Side-chain replacements in a minibinder against yeast YLR179C

The surface that the binder covered on YLR179C, an uncharacterized protein of Saccharomyces cerevisiae, consisted mostly of loops. One loop presented a lysine beside a tryptophan, another was rich in proline and glycine, and the C-terminal tail mixed aromatic and acidic residues. A few side chains from strands completed the site.

Target sequence: MSSAIVAKLNKEDIIKDTVKDLAFEILGELSVSYVDSDDIKLGNPMPMEATQAAPTIKFTPFDKSQLSAEDKLALLMTDPDAPSRTEHKWSEVCHYIITDIPVEYGPGGDIAISGKGVVRNNYIGPGPPKNSGYHRYVFFLCKQPKGADSSTFTKVENIISWGYGTPGAGAYDYIKENNLQLVGANYYMVENTTVDFNYDM

Starting sequence of the 94-residue binder: MKKKMTEEKLMEELREFVKELREKGIEPEDPEAVEKGKELLEKLMEEYGMTPEKAYEQVLYIISKYPEFQNPYVDVFVSVIEDKVAEKNPHFFI

A model of the two together, with the target as the first chain:
């Protein structure tokens, strides 16, 4: 189960571009769904219009014993493809940060991620520039260090390069700096409308 | 006042830009290529009234449709436009 997720992430360079050398183990399925749309299926294209409101996000662990009731989770959303898939000088773009998500199971054995915890950075829907091709929008679920004071977690005040000031900096740096443990991932792709030459100014 | 921009006119401006750099032996990685790109962007803004955002969208359109413009000199110009957009609208690229 986790090896299939990692294999697909590798095939699309998610590991190379965003996880880099972090040690990690995928502990469950991270479900992302938008109104009137099917669940995200690891790299599917999504219409930009469908992704503008915050999605419903849930996590279903493969084995509940790998999370304790005292654990807190963090959700990160990042775009490594700014301004485009082939040019990354404005990457990564921070789209969502939630911390302090409690491990509380619903009737289906899933943990509600969206609507829980503390929103550190409000959801910003995908908005790739016209004619820039597909951008990847990557969700990471992390386990917070036991007993961590989340008020000391990095504040991301500039979404470009997550405020680190170095092209390509983003979720990796945030995870590493705040000692987070990556346990879930999902992603989709969005492109803006491709338009002919527009004579109106 | 402002000249009207057309697809053909923008293609002509890009051709002139590439031709000038090649004739002068200026390589894409040369800082002078960046300076010439800034001059072109200033021309598009002042003479044609293009915003940097509009220039970005329109040049990307031309690159996607015409292989002639899929070259390192035009890439330098795209980078110049990106920097100009980011000065005032860094969230354009999300």
């Amino acid at each position: 189960m986790s090896s299939a997720i990692v294999a697909k992430l590798n095939k699309e360079d998610i590991i190379k571009d965003t996880v880099k050398d972090l040690a990690f183990e995928i502990l469950g399925e991270l479900s992302v769904s938008y109104v009137d749309s099917d669940d995200i299926k690891l790299g599917n294209p999504m219409p930009m219009e469908a992704t503008q409101a915050a999605p419903t996000i849930k996590f279903t662990p493969f084995d509940k014993s790998q999370l304790s009731a005292e654990d807190k989770l963090a959700l990160l959303m990042t775009d490594p493809d700014a301004p485009s898939r082939t040019e990354h000088k404005w990457s990564e773009v921070c789209h969502y940060i939630i911390t302090d998500i409690p491990v509380e199971y619903g009737p289906g054995g899933d943990i509600a991620i969206s609507g829980k915890g503390v929103v550190r950075n409000n959801y910003i829907g995908p908005g790739p520039p016209k004619n820039s091709g597909y951008h990847r929008y990557v969700f990471f679920l992390c386990k917070q260090p036991k007993g961590a004071d989340s008020s000391t977690f990095t504040k991301v005040e500039n979404i470009i390069s997550w405020g680190y000031g170095t092209p390509g900096a983003g979720a990796y740096d945030y995870i590493k700096e705040n000692n987070l443990q990556l346990v879930g991932a999902n992603y989709y792709m969005v492109e803006n409308t491709t338009v002919d030459f527009n004579y109106d100014m | 006042m402002k000249k009207k921009m057309t697809e053909e006119k923008l293609m002509e401006e890009l051709r002139e830009f590439v031709k000038e750099l090649r004739e002068k032996g200026i390589e894409p990685e040369d800082p002078e290529a960046v300076e010439k790109g800034k001059e072109l962007l200033e021309k598009l803004m002042e003479e044609y009234g293009m915003t940097p955002e509009k220039a970005y969208e329109q040049v990307l359109y031309i690159i996607s449709k015409y292989p002639e413009f899929q070259n390192p000199y035009v890439d330098v110009f795209v980078s110049v436009i990106e920097d100009k957009v980011a000065e005032k609208n860094p969230h354009f690229f999300i």

In the starting complex, the binder's first and third helices met the target's tail around Phe197, and the third also ran along target residues Pro129 to Ser132. The fourth helix faced target Lys89 and Trp90, and the terminal loop reached the strands. All structures and binding effects described here were computed, not measured in a laboratory. Each round made one replacement in the parent sequence, the best design up to that point.

Round 1 made I94Q at the binder's last residue, where isoleucine lay against target Val93, His95 and Gly127. The replacement made for an essentially unchanged binder in the prediction. Gln94 still touched Gly127 and kept the backbone hydrogen bonds to target His95, Gly127 and Tyr137, which suggested that the main chain mattered more here than the side chain. Ile94 was retained.

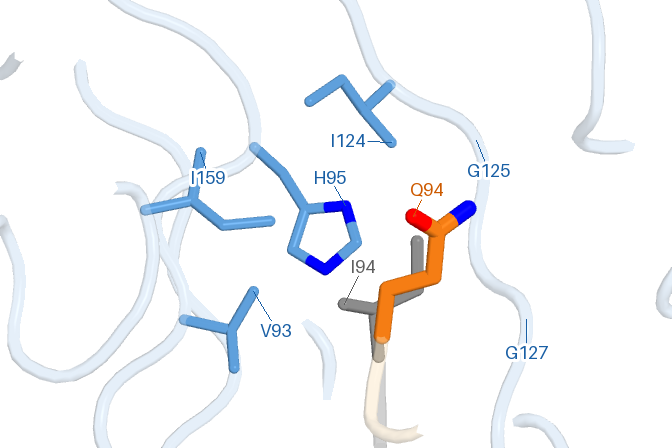
I94Q near target Val93, His95 and Gly127, with the old side chain in gray, the new one in orange and target residues in blue. The close-ups each come from a single predicted structure, whose polar contacts are dashed; the text follows the consensus of the predictions, so the two can differ.

Round 2 introduced Y61D in the third helix, where tyrosine rested on target Val195, Asp196 and Phe197. The variant was predicted to bind more loosely and was dropped. It could not be placed reliably on the target, so there were no new contacts from which to draw an explanation.

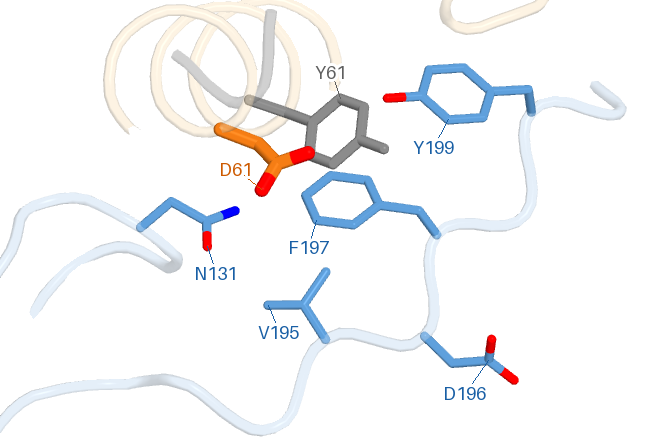
Y61D beside target Val195, Asp196 and Phe197.

Round 3 made Q58M, one helical turn away, at a glutamine that touched target Phe197. Compared with the parent sequence, it was predicted to enhance affinity. Met58 contacted both Phe197 and Thr194 of the target, and binder Glu57 gained a hydrogen bond to that threonine. A nonpolar side chain probably suited the phenyl ring better than an amide had. Q58M was carried forward.

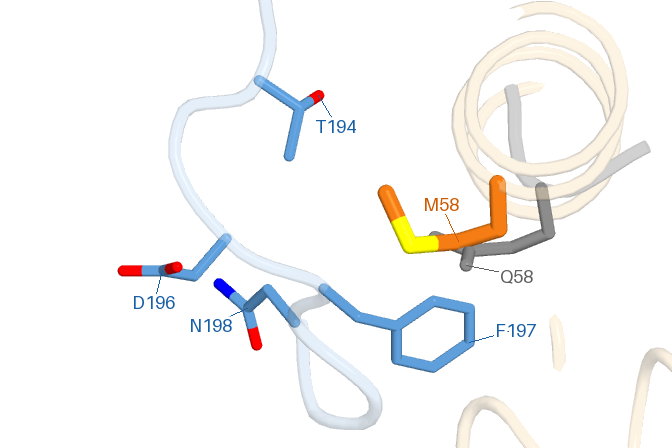
Q58M beside target Thr194 and Phe197.

Round 4 tested A86F in the fourth helix, where alanine touched target Trp90. The modelled complex held together more tightly than that of the parent sequence. Phe86 kept the tryptophan contact and also reached target Ile160, apparently covering hydrophobic surface that a methyl group could not span. A86F joined the parent sequence.

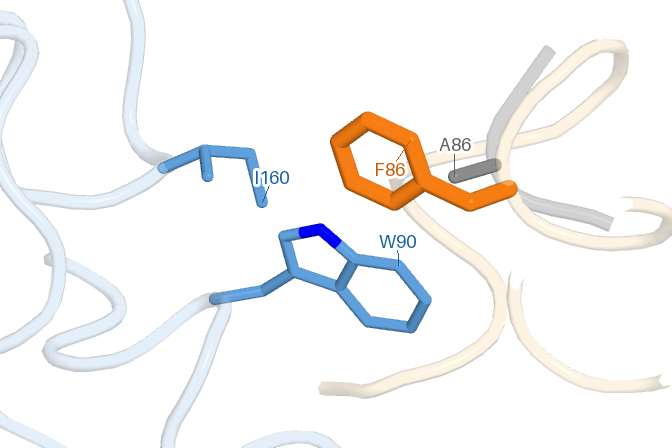
A86F beside target Trp90 and Ile160.

Round 5 made E7I in the first helix, at a glutamate lying against target Phe197. As far as predicted binding went, it was neutral, and it was not kept. Ile7 met target Tyr199 and Asp200 instead. Binder Leu10, Met58 and Tyr61 also left Phe197, while binder Glu57 and Met58 engaged Tyr199, so one set of tail contacts seemed to compensate for another.

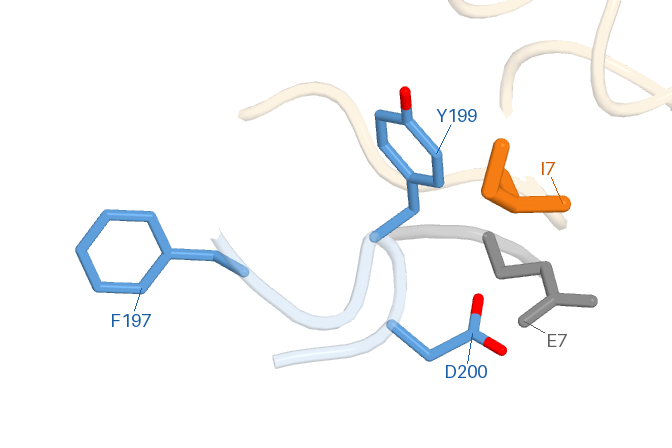
E7I beside target Phe197, Tyr199 and Asp200.

Round 6 introduced E82V in the fourth helix. Binder Glu82 had touched target Pro83, Lys89 and Trp90 and formed a salt bridge with the lysine. The replacement made for a far worse predicted binder and was discarded. Val82 still met Pro83 and Trp90 but lost Lys89, and binder Phe93 came away from Trp90. Loss of the charge pair was the likeliest cause, and a new salt bridge between binder Lys54 and target Asp200 did not make up for it.

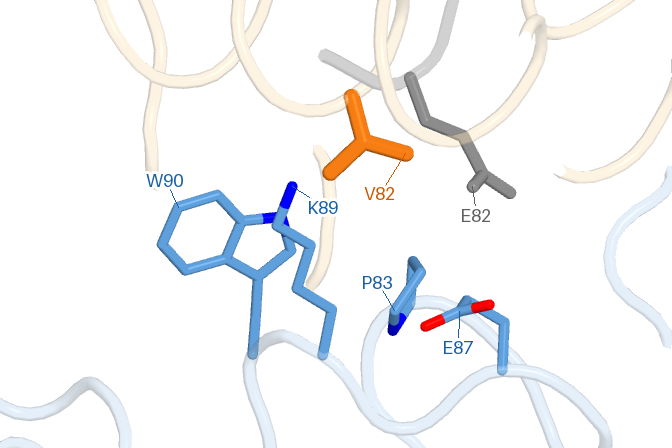
E82V among target Pro83, Glu87, Lys89 and Trp90.

Round 7 made H91G in the terminal loop, where histidine contacted target Ile159. The variant was expected to bind much like the parent sequence, which stayed as it was. Gly91 had no lasting contact with the target. The histidine contact may have been worth little, or new contacts with target Tyr199 and Met201 may have offset its loss.

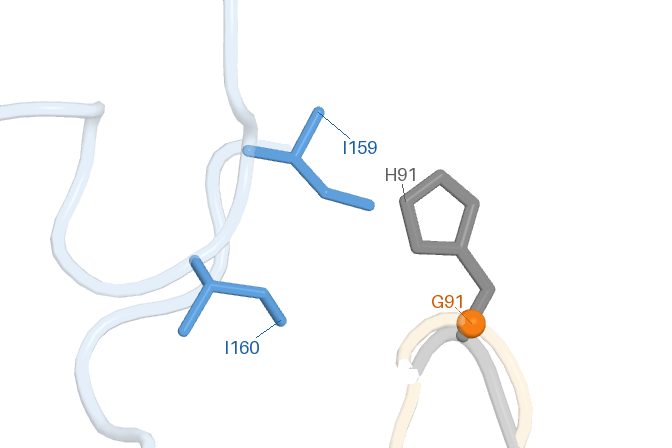
H91G near target Ile159 and Ile160.

Round 8 tested L60Q in the third helix, where leucine lay across target Asn131 and Ser132. It was predicted to reduce affinity sharply, and Leu60 stayed. Gln60 touched only Asn131. Although both target residues were polar, the branched, nonpolar leucine probably fitted this loop more closely than a flexible amide that was costly to remove from water.

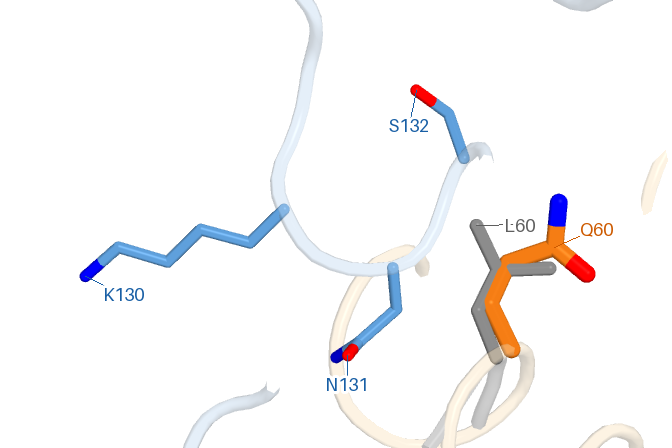
L60Q beside target Lys130, Asn131 and Ser132.

Round 9 made K54Q, earlier in the same helix, at a lysine that leaned on target Tyr199. The computed complex was far less tightly bound, so the replacement was set aside. Gln54 still touched Tyr199, but binder Phe93 lost target Pro129, and binder Glu7 and Leu10 lost target Phe197. Removing a positive charge near the acidic tail may have mattered, although the contacts did not clearly explain so large an effect.

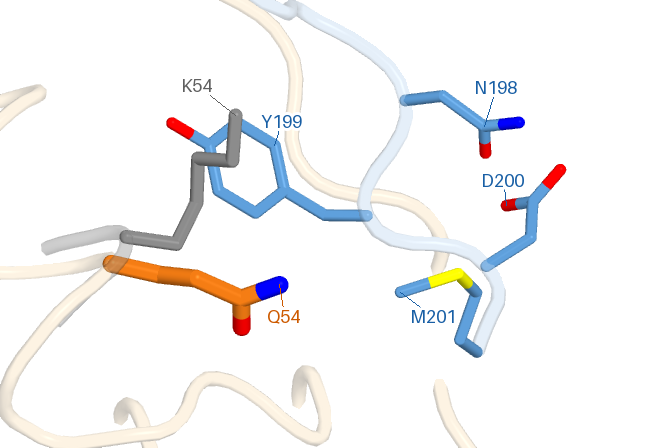
K54Q near target Tyr199 and Asp200.

Round 10 applied Y61D to the parent sequence that now carried Met58 and Phe86, in which binder Tyr61 touched target Asp196 and Phe197. For predicted binding it was strongly detrimental, and it was rejected. Asp61 contacted Phe197 and hydrogen-bonded to target Tyr199, while binder residues 7, 10 and 58 left Phe197. Losing a broad ring and placing a carboxylate near target Asp196 were both plausible costs.

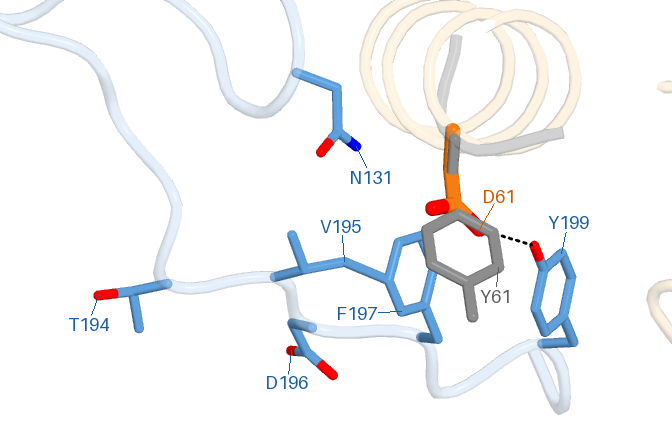
Y61D beside target Asp196, Phe197 and Tyr199.

Round 11 made Y61N, putting a neutral amide where the tyrosine had met target Asp196 and Phe197. This made for a far worse binder in the prediction and was not adopted. Asn61 kept only the Phe197 contact, which binder Leu10 lost. Since asparagine carried no charge, repulsion alone seemed unable to account for the sensitivity of this position.

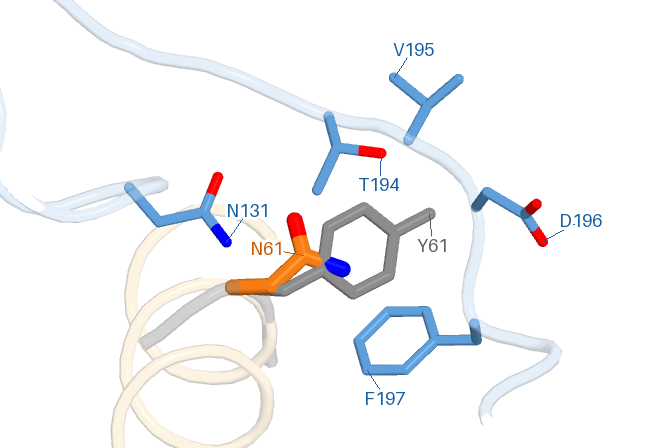
Y61N beside target Asp196 and Phe197.

Round 12 tested Y61K, exchanging the same ring for a long, positively charged side chain. The variant was predicted to bind much more loosely. Lys61 formed a salt bridge with target Asp196 and touched target Asn131 and Tyr199, but it left Phe197, as did binder residues 7, 10 and 58. Acidic, neutral and basic replacements had all fared poorly, which pointed to the aromatic ring as the useful feature. Tyr61 remained.

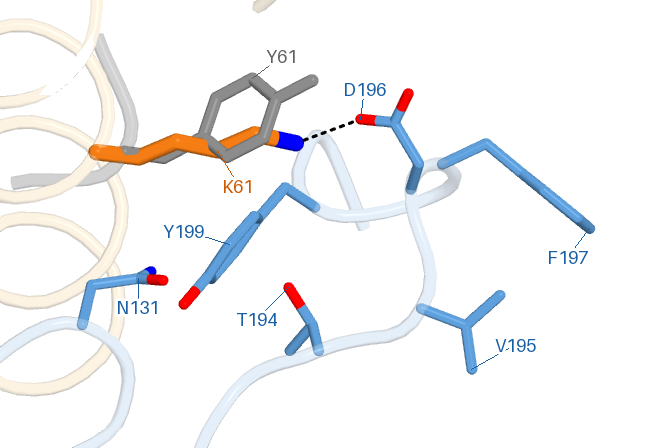
Y61K among target Asn131, Asp196, Phe197 and Tyr199.

Round 13 made M58G, removing a side chain that rested on target Phe197. The prediction was that it probably reduced affinity, and it was not kept. Gly58 made a backbone hydrogen bond to target Tyr199 but no longer touched Phe197. Any loss could have come from the missing nonpolar surface or from glycine's tendency to destabilize helices.

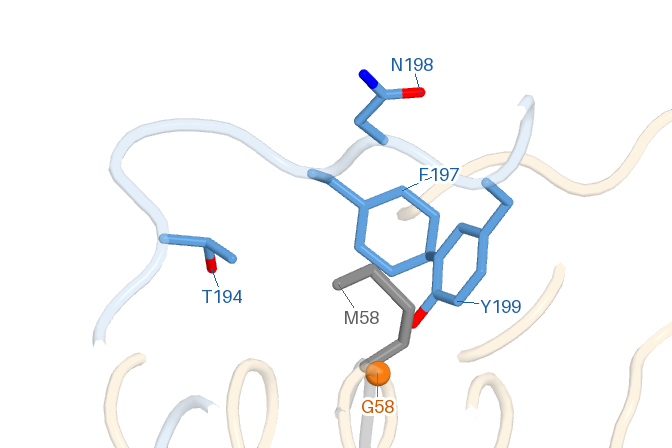
M58G near target Phe197 and Tyr199.

Round 14 introduced M58Y at the same methionine beside target Phe197. The modelled complex was more tightly bound than that of the parent sequence. Tyr58 kept the Phe197 contact and added a hydrogen bond to the backbone of target Asn198. Tyrosine plausibly supplied the nonpolar surface of methionine together with a polar anchor. It replaced Met58 in the parent sequence.

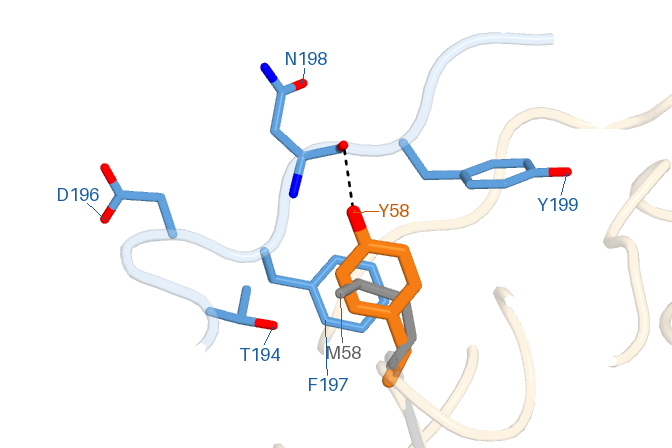
M58Y beside target Phe197 and Asn198.

Round 15 made I62M in the third helix, where isoleucine only grazed target Phe197. In terms of predicted binding it was neutral, and Ile62 was retained. Met62 lay more fully against the ring, and binder Tyr58 gained hydrogen bonds to the tail, but binder Glu57 came near the like charge of target Asp200. These effects may have cancelled.

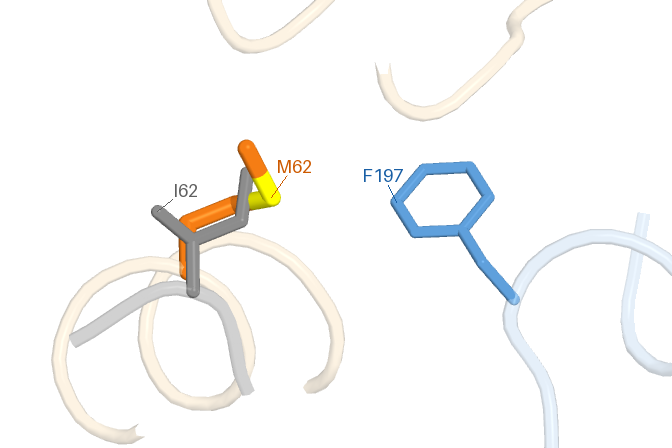
I62M beside target Phe197.

Round 16 tested K2V near the binder's N terminus, where lysine had no persistent partner on the target. It made for a binder of about the same predicted affinity and was not carried forward. Val2 found no regular partner either, as would be expected of a position outside the interface.

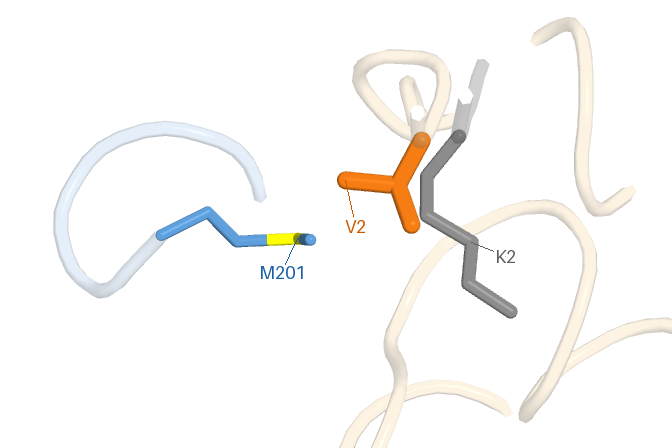
K2V shown with target Met201.

Round 17 made I94V, shortening the terminal side chain that touched target Val93, His95 and Gly127. The variant was computed to bind about as well as the parent sequence, which kept Ile94. Val94 contacted target Val93, Ile124 and Gly127 and preserved the backbone hydrogen bonds. As with glutamine, the main chain appeared to do most of the work.

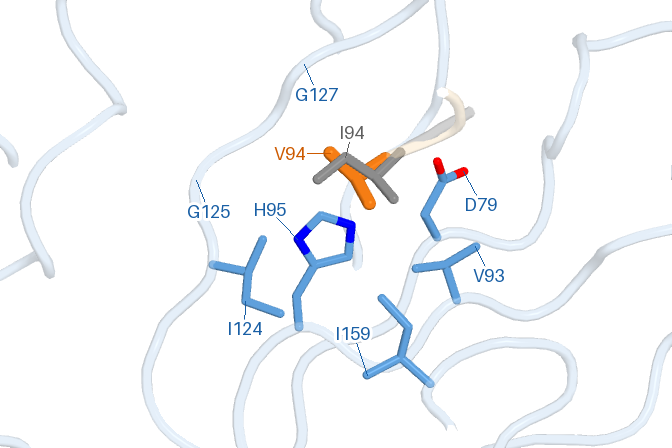
I94V among target Val93, His95, Ile124 and Gly127.

Round 18 introduced L10W in the first helix, where leucine touched target Phe197. It was predicted to reduce affinity and was dropped. Trp10 still met Phe197, but binder Met5 and Glu7 lost that contact, and binder Glu57 lost a salt bridge with target Lys130. The bulky indole may have crowded its neighbours away from the ring.

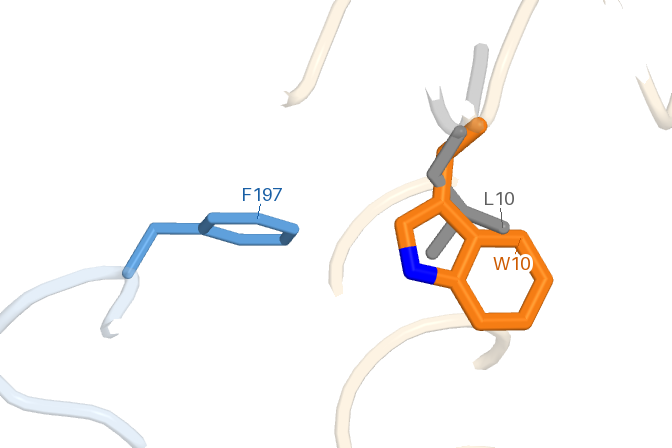
L10W beside target Phe197.

The best design overall was the one produced in round 14: MKKKMTEEKLMEELREFVKELREKGIEPEDPEAVEKGKELLEKLMEEYGMTPEKAYEYVLYIISKYPEFQNPYVDVFVSVIEDKVFEKNPHFFI

It differed from the start by Q58Y and A86F and was predicted to bind far better, although confidence in its modelled interface was only moderate.

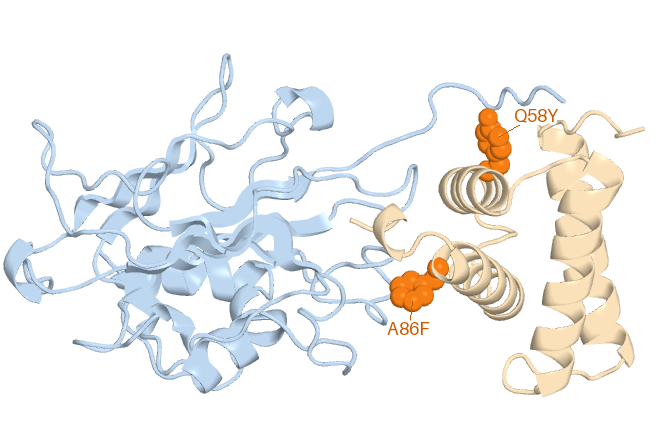
The whole final complex, with the target in pale blue, the binder in pale orange and the replaced side chains, Tyr58 and Phe86, as orange spheres.

For this target, the predictions favored aromatic side chains at binder positions 58 and 61, against target Phe197, with tyrosine the best residue tried at both. They also favored a large hydrophobic residue at position 86, spanning target Trp90 and Ile160, and an acidic one at position 82, paired with target Lys89. Leucine was preferred to glutamine at position 60, across target Asn131 and Ser132, as was lysine at position 54, near the target's tail. Binder position 94 accepted different side chains while its backbone hydrogen bonds persisted, and positions 2, 7, 62 and 91 each tolerated the one replacement tried.

The predictions argued against trading the ring at binder position 61 for a small polar or charged side chain, removing the charge at 54 or 82, making 60 polar, enlarging 10 to tryptophan and, less certainly, stripping 58 to glycine. New contacts with the target's tail appeared in better, unchanged and worse variants alike, so they were a poor guide alone. The favored replacements kept an existing contact with an aromatic residue of the target and extended it to a neighbour on the surface.